# A nanobody against a bacterial DUF4143 domain-containing protein

Target sequence: MAGPLFESLVTLTVRVAAQVHRARIGHLRTSRGDREIDLVVEGLDGQVVAIEVKLSATVGDADVRHLLWLRDQMPDDVADLVVVTTGKYAYRRPDGVAVIPLGLLGA

Starting nanobody (VHH): QLQLVESGGGLVQAGGSMRLSCAASRNISDHPVGWHRQAPGKQRELVAKISRVSTNYADSVKGRFTISRDNTKNTVYLQMNSLKVEDTAVYYCAARDVFELRDYWGQGTQVTVSS

Computed backbone of the complex, before any changes:
Amino acid sequence: MAGPLFESLVTLTVRVAAQVHRARIGHLRTSRGDREIDLVVEGLDGQVVAIEVKLSATVGDADVRHLLWLRDQMPDDVADLVVVTTGKYAYRRPDGVAVIPLGLLGA
Amino acid sequence: QLQLVESGGGLVQAGGSMRLSCAASRNISDHPVGWHRQAPGKQRELVAKISRVSTNYADSVKGRFTISRDNTKNTVYLQMNSLKVEDTAVYYCAARDVFELRDYWGQGTQVTVSS
Repeated sequence: MAGPLFESLVTLTVRVAAQVHRARIGHLRTSRGDREIDLVVEGLDGQVVAIEVKLSATVGDADVRHLLWLRDQMPDDVADLVVVTTGKYAYRRPDGVAVIPLGLLGA
Repeated sequence: QLQLVESGGGLVQAGGSMRLSCAASRNISDHPVGWHRQAPGKQRELVAKISRVSTNYADSVKGRFTISRDNTKNTVYLQMNSLKVEDTAVYYCAARDVFELRDYWGQGTQVTVSS
């Protein structure tokens, strides 16, 4: 039961932050369904933070492929790419994707 | 589906003014909207962009062009003043829906500035 609860808690945390900043939040799914991103936050200026949610402490290349694809699609409009995890430490991958444990969001 | 229709283009003498309109088929107040132009043989370029809180302009038009919107009419405007021959192009409006990752483009309106 941890998976759905984790995803719900991440979504709630991000939604609260988005409301404070008057940002729009949603799910990204392309019309062909071949690309999907768990959460996208669009700020008032049109800048976007894209977020994948992973129930794990570890992040591999497969976990970030749609985030990196999105940056390639709209490089001027992506402010950050994030994977939210169950790990202990925040860090930045060599490809620029931020890895942030849920416990460090919104603090 | 979102449809965008540009209007207001035509022939104008250098130094003149013209206002372009981009009418949307539904509410676009939450969407960033841009005006782009493409001269013959050139790449399409962003001219002006309006978001919920700001406007941005290409250097070549700054001080002469003003982008605005009327959310009650689902319409974005480009007021073009002090027009130059080099402003001659087809002008397109575009909006992006980030949650579908889809760009919507109008069919364009011709602006011709004669000397």

The site on this bacterial protein had three parts. An edge running from R22 to S31 offered arginines and exposed backbone. A hairpin from V40 to V48 mixed hydrophobic side chains with the acids E42 and D45. Beside it lay a helix and loop bearing W69, L70, Q73, M74, D76 and D77.

The starting nanobody met the target's R24 with D30 of CDR1, and the hairpin with S51, R52 and V53 of CDR2. In CDR3, R96 paired with the target's D77, while V98, F99 and L101 reached the hairpin, edge and helix respectively.

All structures and effects on binding described here came from computational prediction, with none measured in a laboratory. Residues are numbered sequentially along each chain, without an antibody scheme. Each step was compared with the reference, the best design up to that point.

## V53E

The swap V53E in CDR2 brought a predicted gain. Valine had simply rested against the target's L44. Glutamate kept that contact, added a backbone hydrogen bond to it and formed a salt bridge with the target's R22. Nearby, the binder's S51 and R52 gained hydrogen bonds to the hairpin backbone, suggesting that the charge pair helped seat the whole loop. This design became the reference.

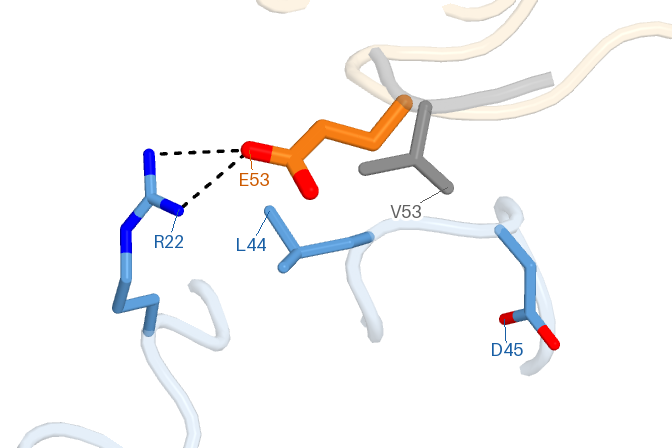
V53E is shown with the old side chain in gray, the new one in orange and target residues R22, L44 and D45 in blue. Here and below, any dashes link polar atoms that lie close in one sampled model; the description keeps to bonds found in a majority of the models.

## E100D

With E100D in CDR3, the nanobody was less likely to bind, by the model. Both acids only grazed the target's R29, T30 and S31, so their own contacts explained little. Elsewhere, the binder's R96 lost its salt bridge and L101 shifted from the target's Q73 and M74 toward L28. The shorter side chain may have altered the loop's shape. E100 stayed.

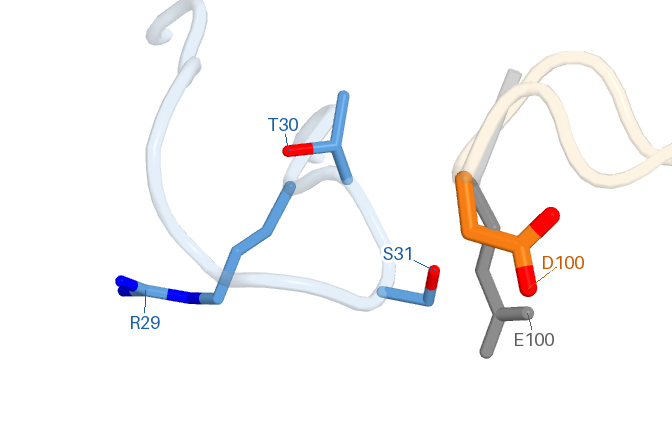
E100D is shown beside target residues R29, T30 and S31.

## F99S

F99S in CDR3 gave a large predicted loss. The phenyl ring had lain against the target's R24, I25, G26 and V40, while the residue's backbone bonded to that of R29. With serine, the model could not place the nanobody reliably. A small polar group probably could not cover the surface that the ring had buried, and F99 was retained.

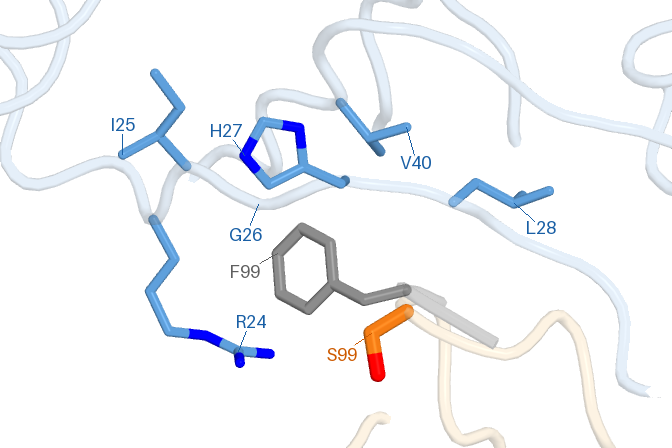
F99S is shown with the target's R24 to L28 stretch and V40.

## S51I

The S51I variant was expected to be a weaker binder. In CDR2, serine had made hydrogen bonds to the backbone of the target's L44 and D45. Isoleucine touched both residues but had no hydroxyl to offer. The binder's R52 also lost its bonds to the hairpin, and K49 its salt bridge to the target's D77, perhaps because the branched side chain crowded the loop. The swap was dropped.

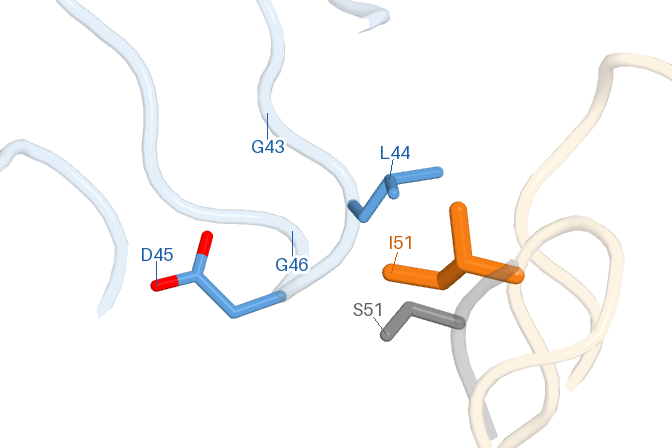
S51I is shown at the target's G43, L44, D45 and G46.

## D30Y and R52K

Together, D30Y in CDR1 and R52K in CDR2 made binding much less likely, by the model. D30 had bonded through its backbone to the target's R24, and R52 had bonded to the target backbone at R22, E42 and L44. No dependable complex emerged. Lysine keeps arginine's charge but has less scope for hydrogen bonding, and tyrosine removes an acid beside a target arginine. Either could have mattered, and neither was kept.

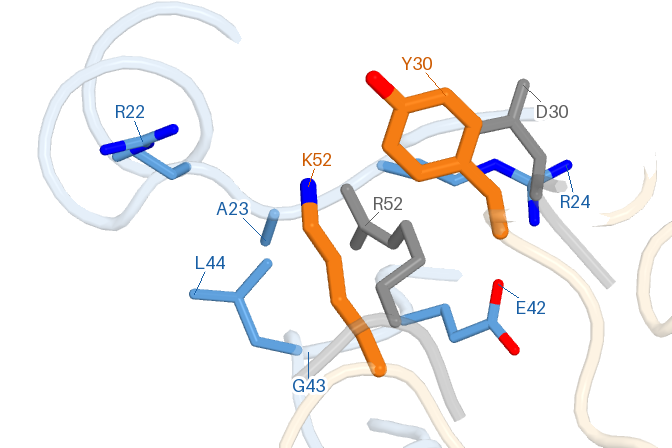
D30Y and R52K are shown with target residues R22 to R24 and E42 to L44.

## F99T

A large predicted loss followed F99T. The ring's contacts along the target's R24 to G26 strand gave way to an uncertain binding mode. Threonine has one more methyl group than serine, but apparently it too was no substitute for a broad, flat ring. The reference was unchanged.

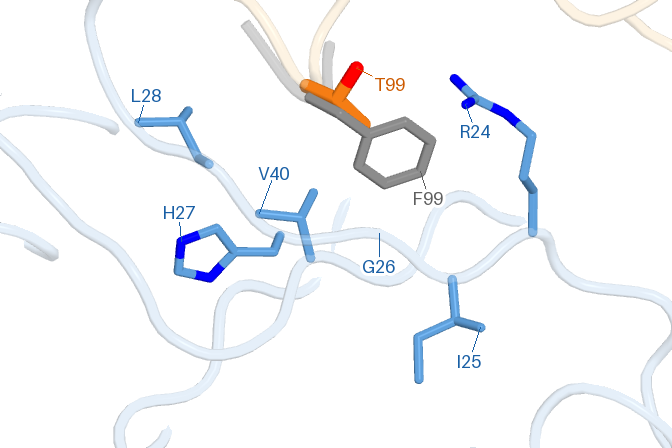
F99T is shown against target residues R24 to L28 and V40.

## R96E

R96E in CDR3 was expected to yield a much weaker binder. Arginine had formed a salt bridge with the target's D77, and the variant had no reliable placement. Reversing the charge presumably replaced attraction with repulsion in this acidic part of the site. R96 remained.

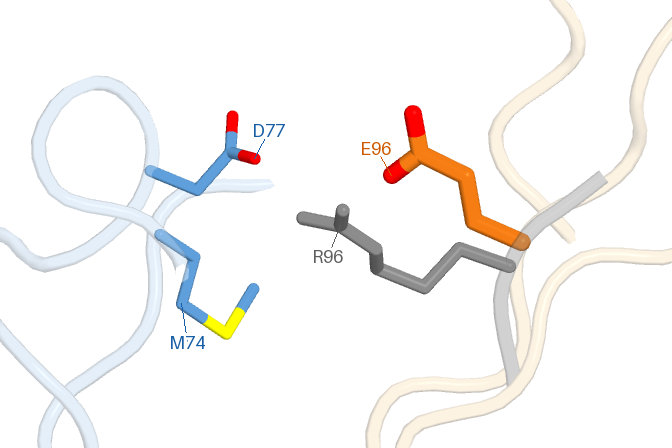
R96E is shown near the target's M74 and D77.

## R52Y and F99Y

The design carrying R52Y and F99Y was far less likely to bind, by the model. One swap removed the arginine that bonded to the target backbone at R22 and E42, and the other added a hydroxyl to the ring lying by the target's G26 and V40. The resulting complex was too uncertain to interpret, and the two effects could not be separated. Both swaps were discarded.

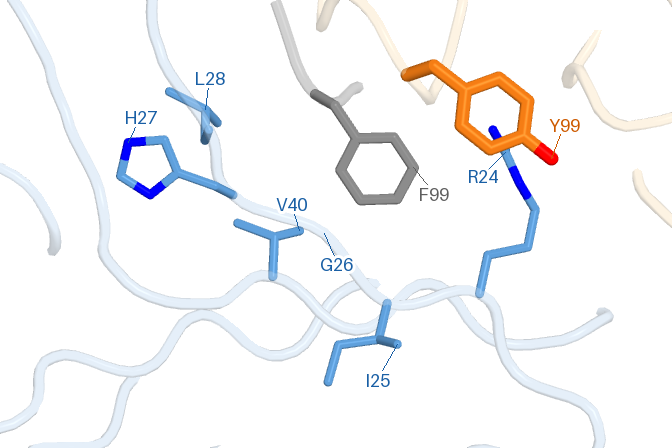
F99Y is shown with target residues R24 to L28 and V40, the variant being laid onto the earlier design's pose.

## R52A

R52A produced a predicted loss. Alanine preserved the backbone hydrogen bond and contact with the target's L44, but gave up the bonds to R22 and E42 and the contact with R24. Arginine's long side chain thus seemed useful for linking the target's edge to its hairpin, and it stayed in the reference.

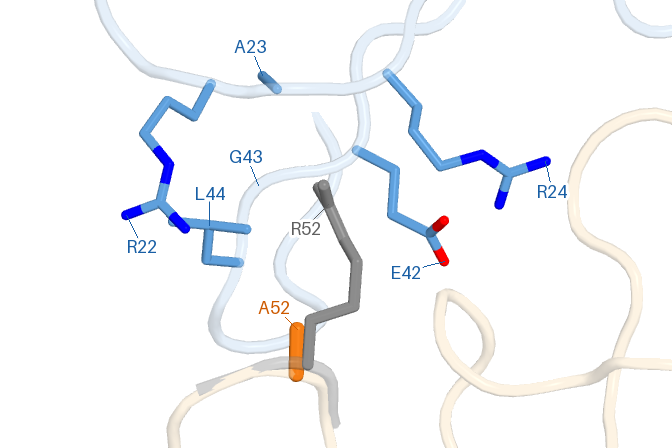
R52A is shown among the target's R22 to R24 and E42 to L44.

## L101G

With L101G in CDR3, the nanobody was more likely to bind, by the model. Leucine had leaned on the target's W69, L70, Q73 and M74, whereas glycine scarcely reached that surface. In exchange, the binder's V98 gained contact with the target's V40 and V48, and R96 settled against D77. A more flexible backbone may have let these neighbours fit better, outweighing the lost hydrophobic contact. L101G joined V53E in the reference.

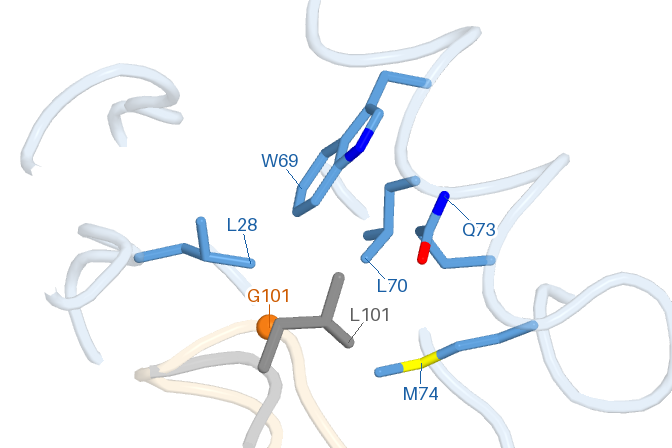
L101G is shown with target residues L28, W69, L70, Q73 and M74.

## R52S

The R52S variant was expected to bind much more weakly. Serine lacked the reach that had let arginine span the target's R22 and E42, and no trustworthy arrangement was found. The contacts did not explain why it fared worse than alanine, which had been tried on an earlier reference. The swap was set aside.

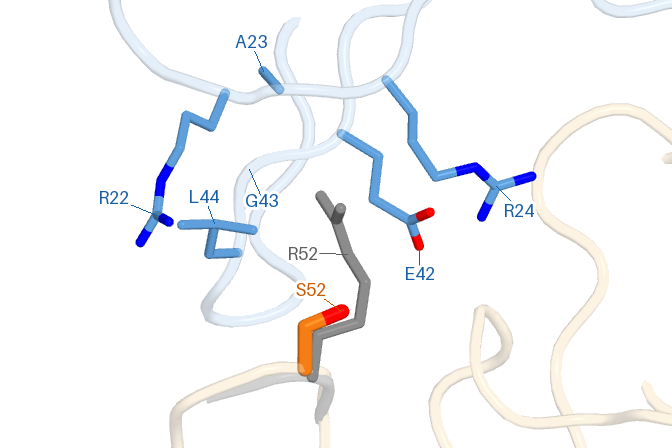
R52S is shown beside target residues R22 to R24 and E42 to L44.

## G101V

G101V led to a large predicted loss. Valine pressed against the target's L28 and W69, which glycine had only brushed. However, the binder's P32, R96 and V98 lost close packing with the target's E42, D77 and V40 respectively. As with leucine, a side chain here appeared to gain local contact at its neighbours' expense. Glycine was kept.

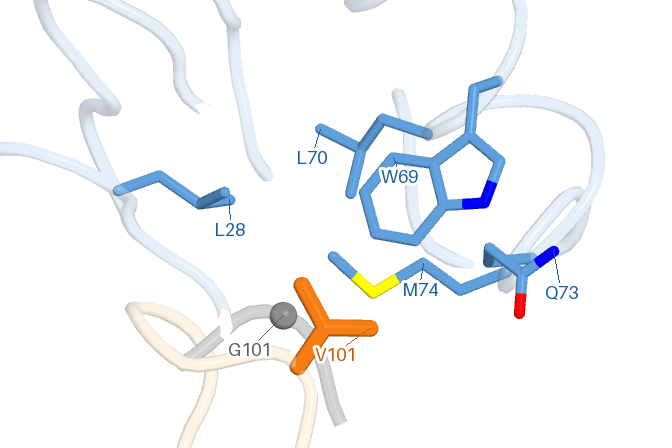
G101V is shown facing the target's L28, W69, L70, Q73 and M74.

## R96H and V98I

After the paired CDR3 swaps R96H and V98I, binding was far less likely, by the model. R96 had engaged the target's M74 and D77, and V98 had nestled among V40, E42 and V48. The variant could not be positioned with confidence. A shorter, mostly neutral histidine may have broken the salt bridge, or isoleucine may have overfilled valine's space. Neither was tested alone or carried forward.

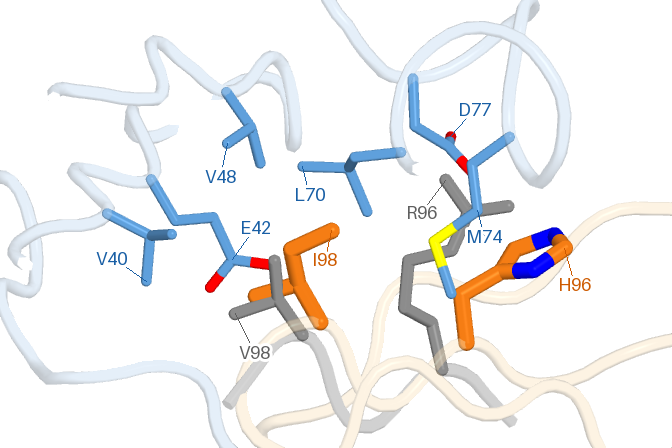
R96H and V98I are shown with target residues V40, E42, V48, L70, M74 and D77.

## V98N

V98N was expected to give a weaker binder. Asparagine formed a hydrogen bond to the target's E42 and still touched V48, but it lost valine's contact with V40, and the binder's P32 drew away from E42. The new bond probably did not repay the cost of putting an amide on a largely hydrophobic patch. V98 stayed.

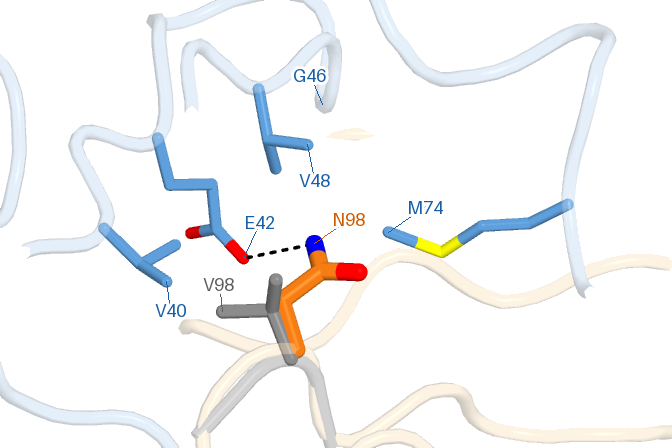
V98N is shown among the target's V40, E42, G46, V48 and M74.

## E53T and F99Y

Combining E53T with F99Y brought a large predicted loss. Threonine removed the charge that had paired with the target's R22, while tyrosine added a polar tip to the ring near V40. The model found no convincing complex, and the reference stood. Because F99Y had appeared only alongside other swaps, its own effect remained unknown.

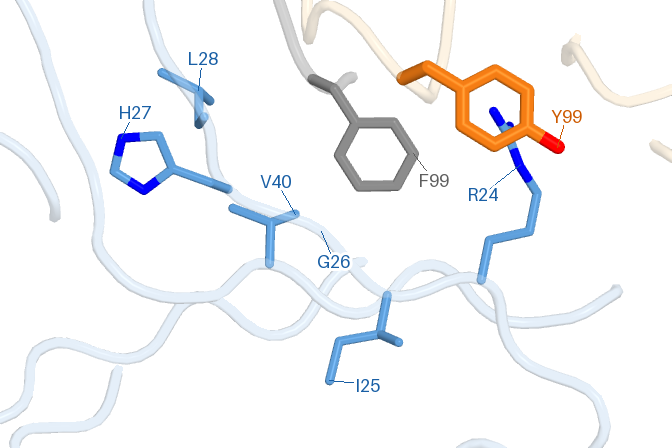
F99Y is shown by the target's R24 to L28 and V40, with the variant superimposed on the earlier design's pose.

## E100D and R102L

E100D and R102L in CDR3 left the nanobody less likely to bind, by the model. Both positions made only glancing contact with the target before and after, so direct interactions offered little explanation. The binder's R96 lost its close fit against the target's D77, which suggested an indirect effect through the loop. Neither swap was adopted.

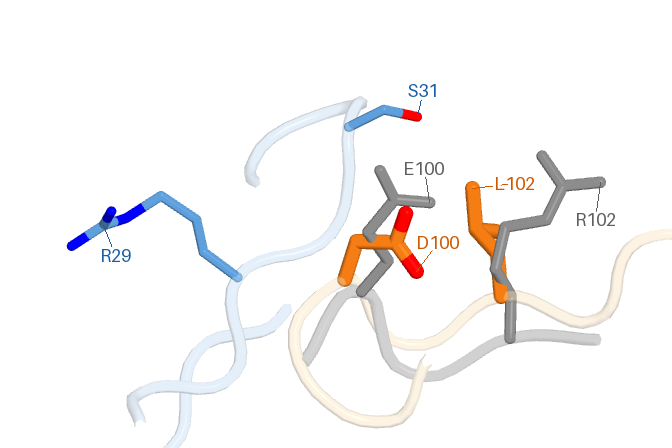
E100D and R102L are shown near target residues R29 and S31.

## F99W

A much weaker binder was expected from F99W. Tryptophan kept phenylalanine's contacts with the target's R24, I25, G26 and V40, as well as the backbone bond to R29. Yet the binder's P32 and V98 lost contacts with the hairpin, and its R52 came close to the like-charged target R24. The larger ring may have been accommodated only by shifting the surrounding interface. Phenylalanine remained.

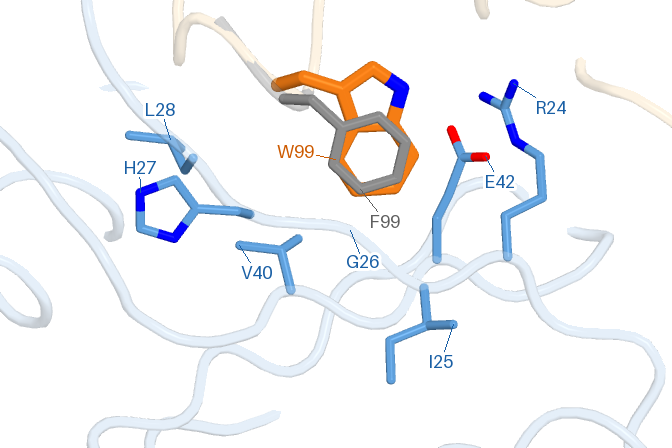
F99W is shown with the target's R24 to L28, V40 and E42.

## R52W

R52W resulted in a large predicted loss. Arginine's bonds to the target backbone were replaced by no clearly defined interface. A rigid, bulky indole probably could not reproduce the reach and hydrogen bonding of a guanidinium group on a flexible chain. The reference kept R52.

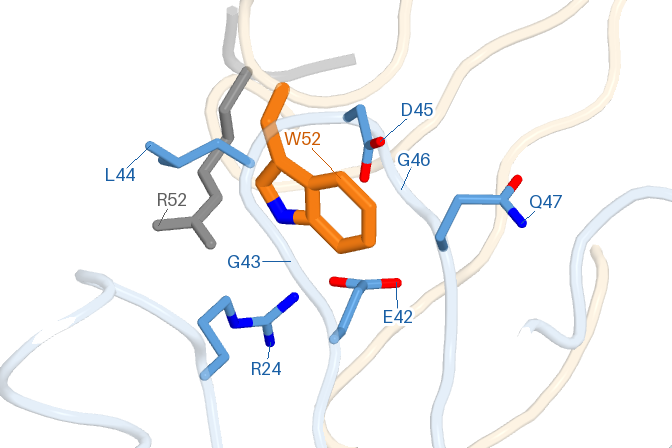
R52W is shown with target residues R24 and E42 to Q47, the variant being laid onto the earlier design's pose.

## S51G and D103F

With S51G in CDR2 and D103F in CDR3, the design was expected to be a stronger binder. Glycine gave up serine's hydrogen bonds and only skimmed the hairpin. Aspartate had made no steady contact, but phenylalanine lay across the target's W69, L70, Q73 and M74, the patch once covered by the binder's L101.

The binder's P32, L46 and K49 also gained contacts with the target's G46, D76 and Q47 respectively, although some others were lost, including the bond from binder R52 to target E42. Covering the hydrophobic patch was a plausible benefit, as was extra room at the hairpin, but neither swap was isolated. Both were carried forward.

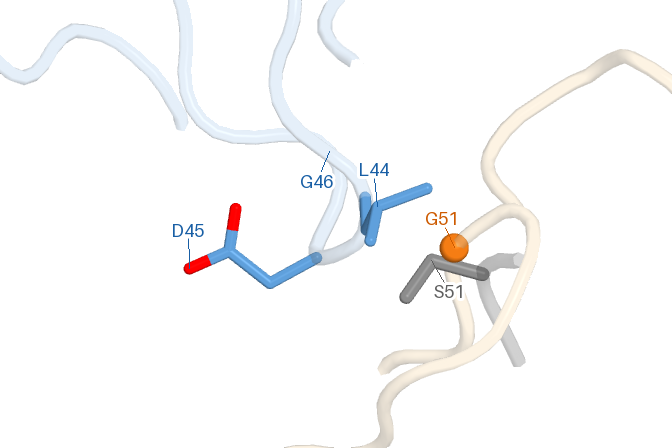
S51G is shown beside the target's L44, D45 and G46.

## The design with S51G, V53E, L101G and D103F

The best design overall was: QLQLVESGGGLVQAGGSMRLSCAASRNISDHPVGWHRQAPGKQRELVAKIGRESTNYADSVKGRFTISRDNTKNTVYLQMNSLKVEDTAVYYCAARDVFEGRFYWGQGTQVTVSS

It was far more likely to bind than the starting nanobody, by the model, and its interface was predicted with confidence.

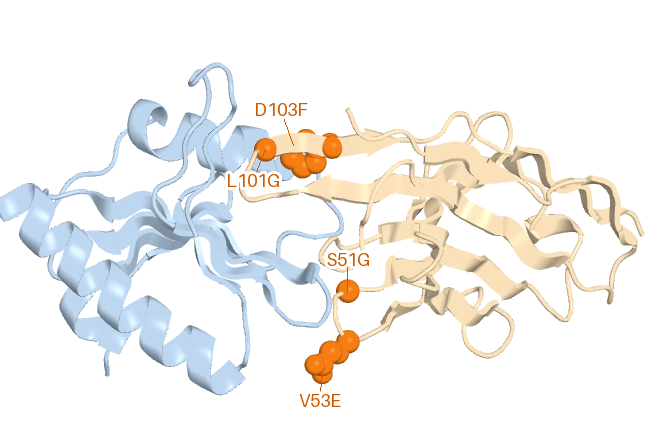
The whole final complex is shown with the target in pale blue, the binder in pale orange and the side chains that differ from the start as orange spheres.

## What this target wants from a binder

The predictions favored phenylalanine at binder position 99 against the target's R24 to G26 strand, with a compact hydrophobic valine at 98 against V40 and V48. Around that core they favored long, charged side chains: R52 to bond to the target backbone, E53 to pair with the target's R22, and R96 to meet its E42 and D77. Glycine was preferred at binder position 101, and the best design covered the target's helical patch with F103, accompanied by G51.

On the binder, the predictions disfavored small polar residues or tryptophan at 99, every tested replacement of R52, an acid at 96, asparagine at 98, isoleucine at 51 and a shorter acid at 100. They also argued against leucine or valine at 101, where added contact came with a poorer modelled fit for neighbouring residues.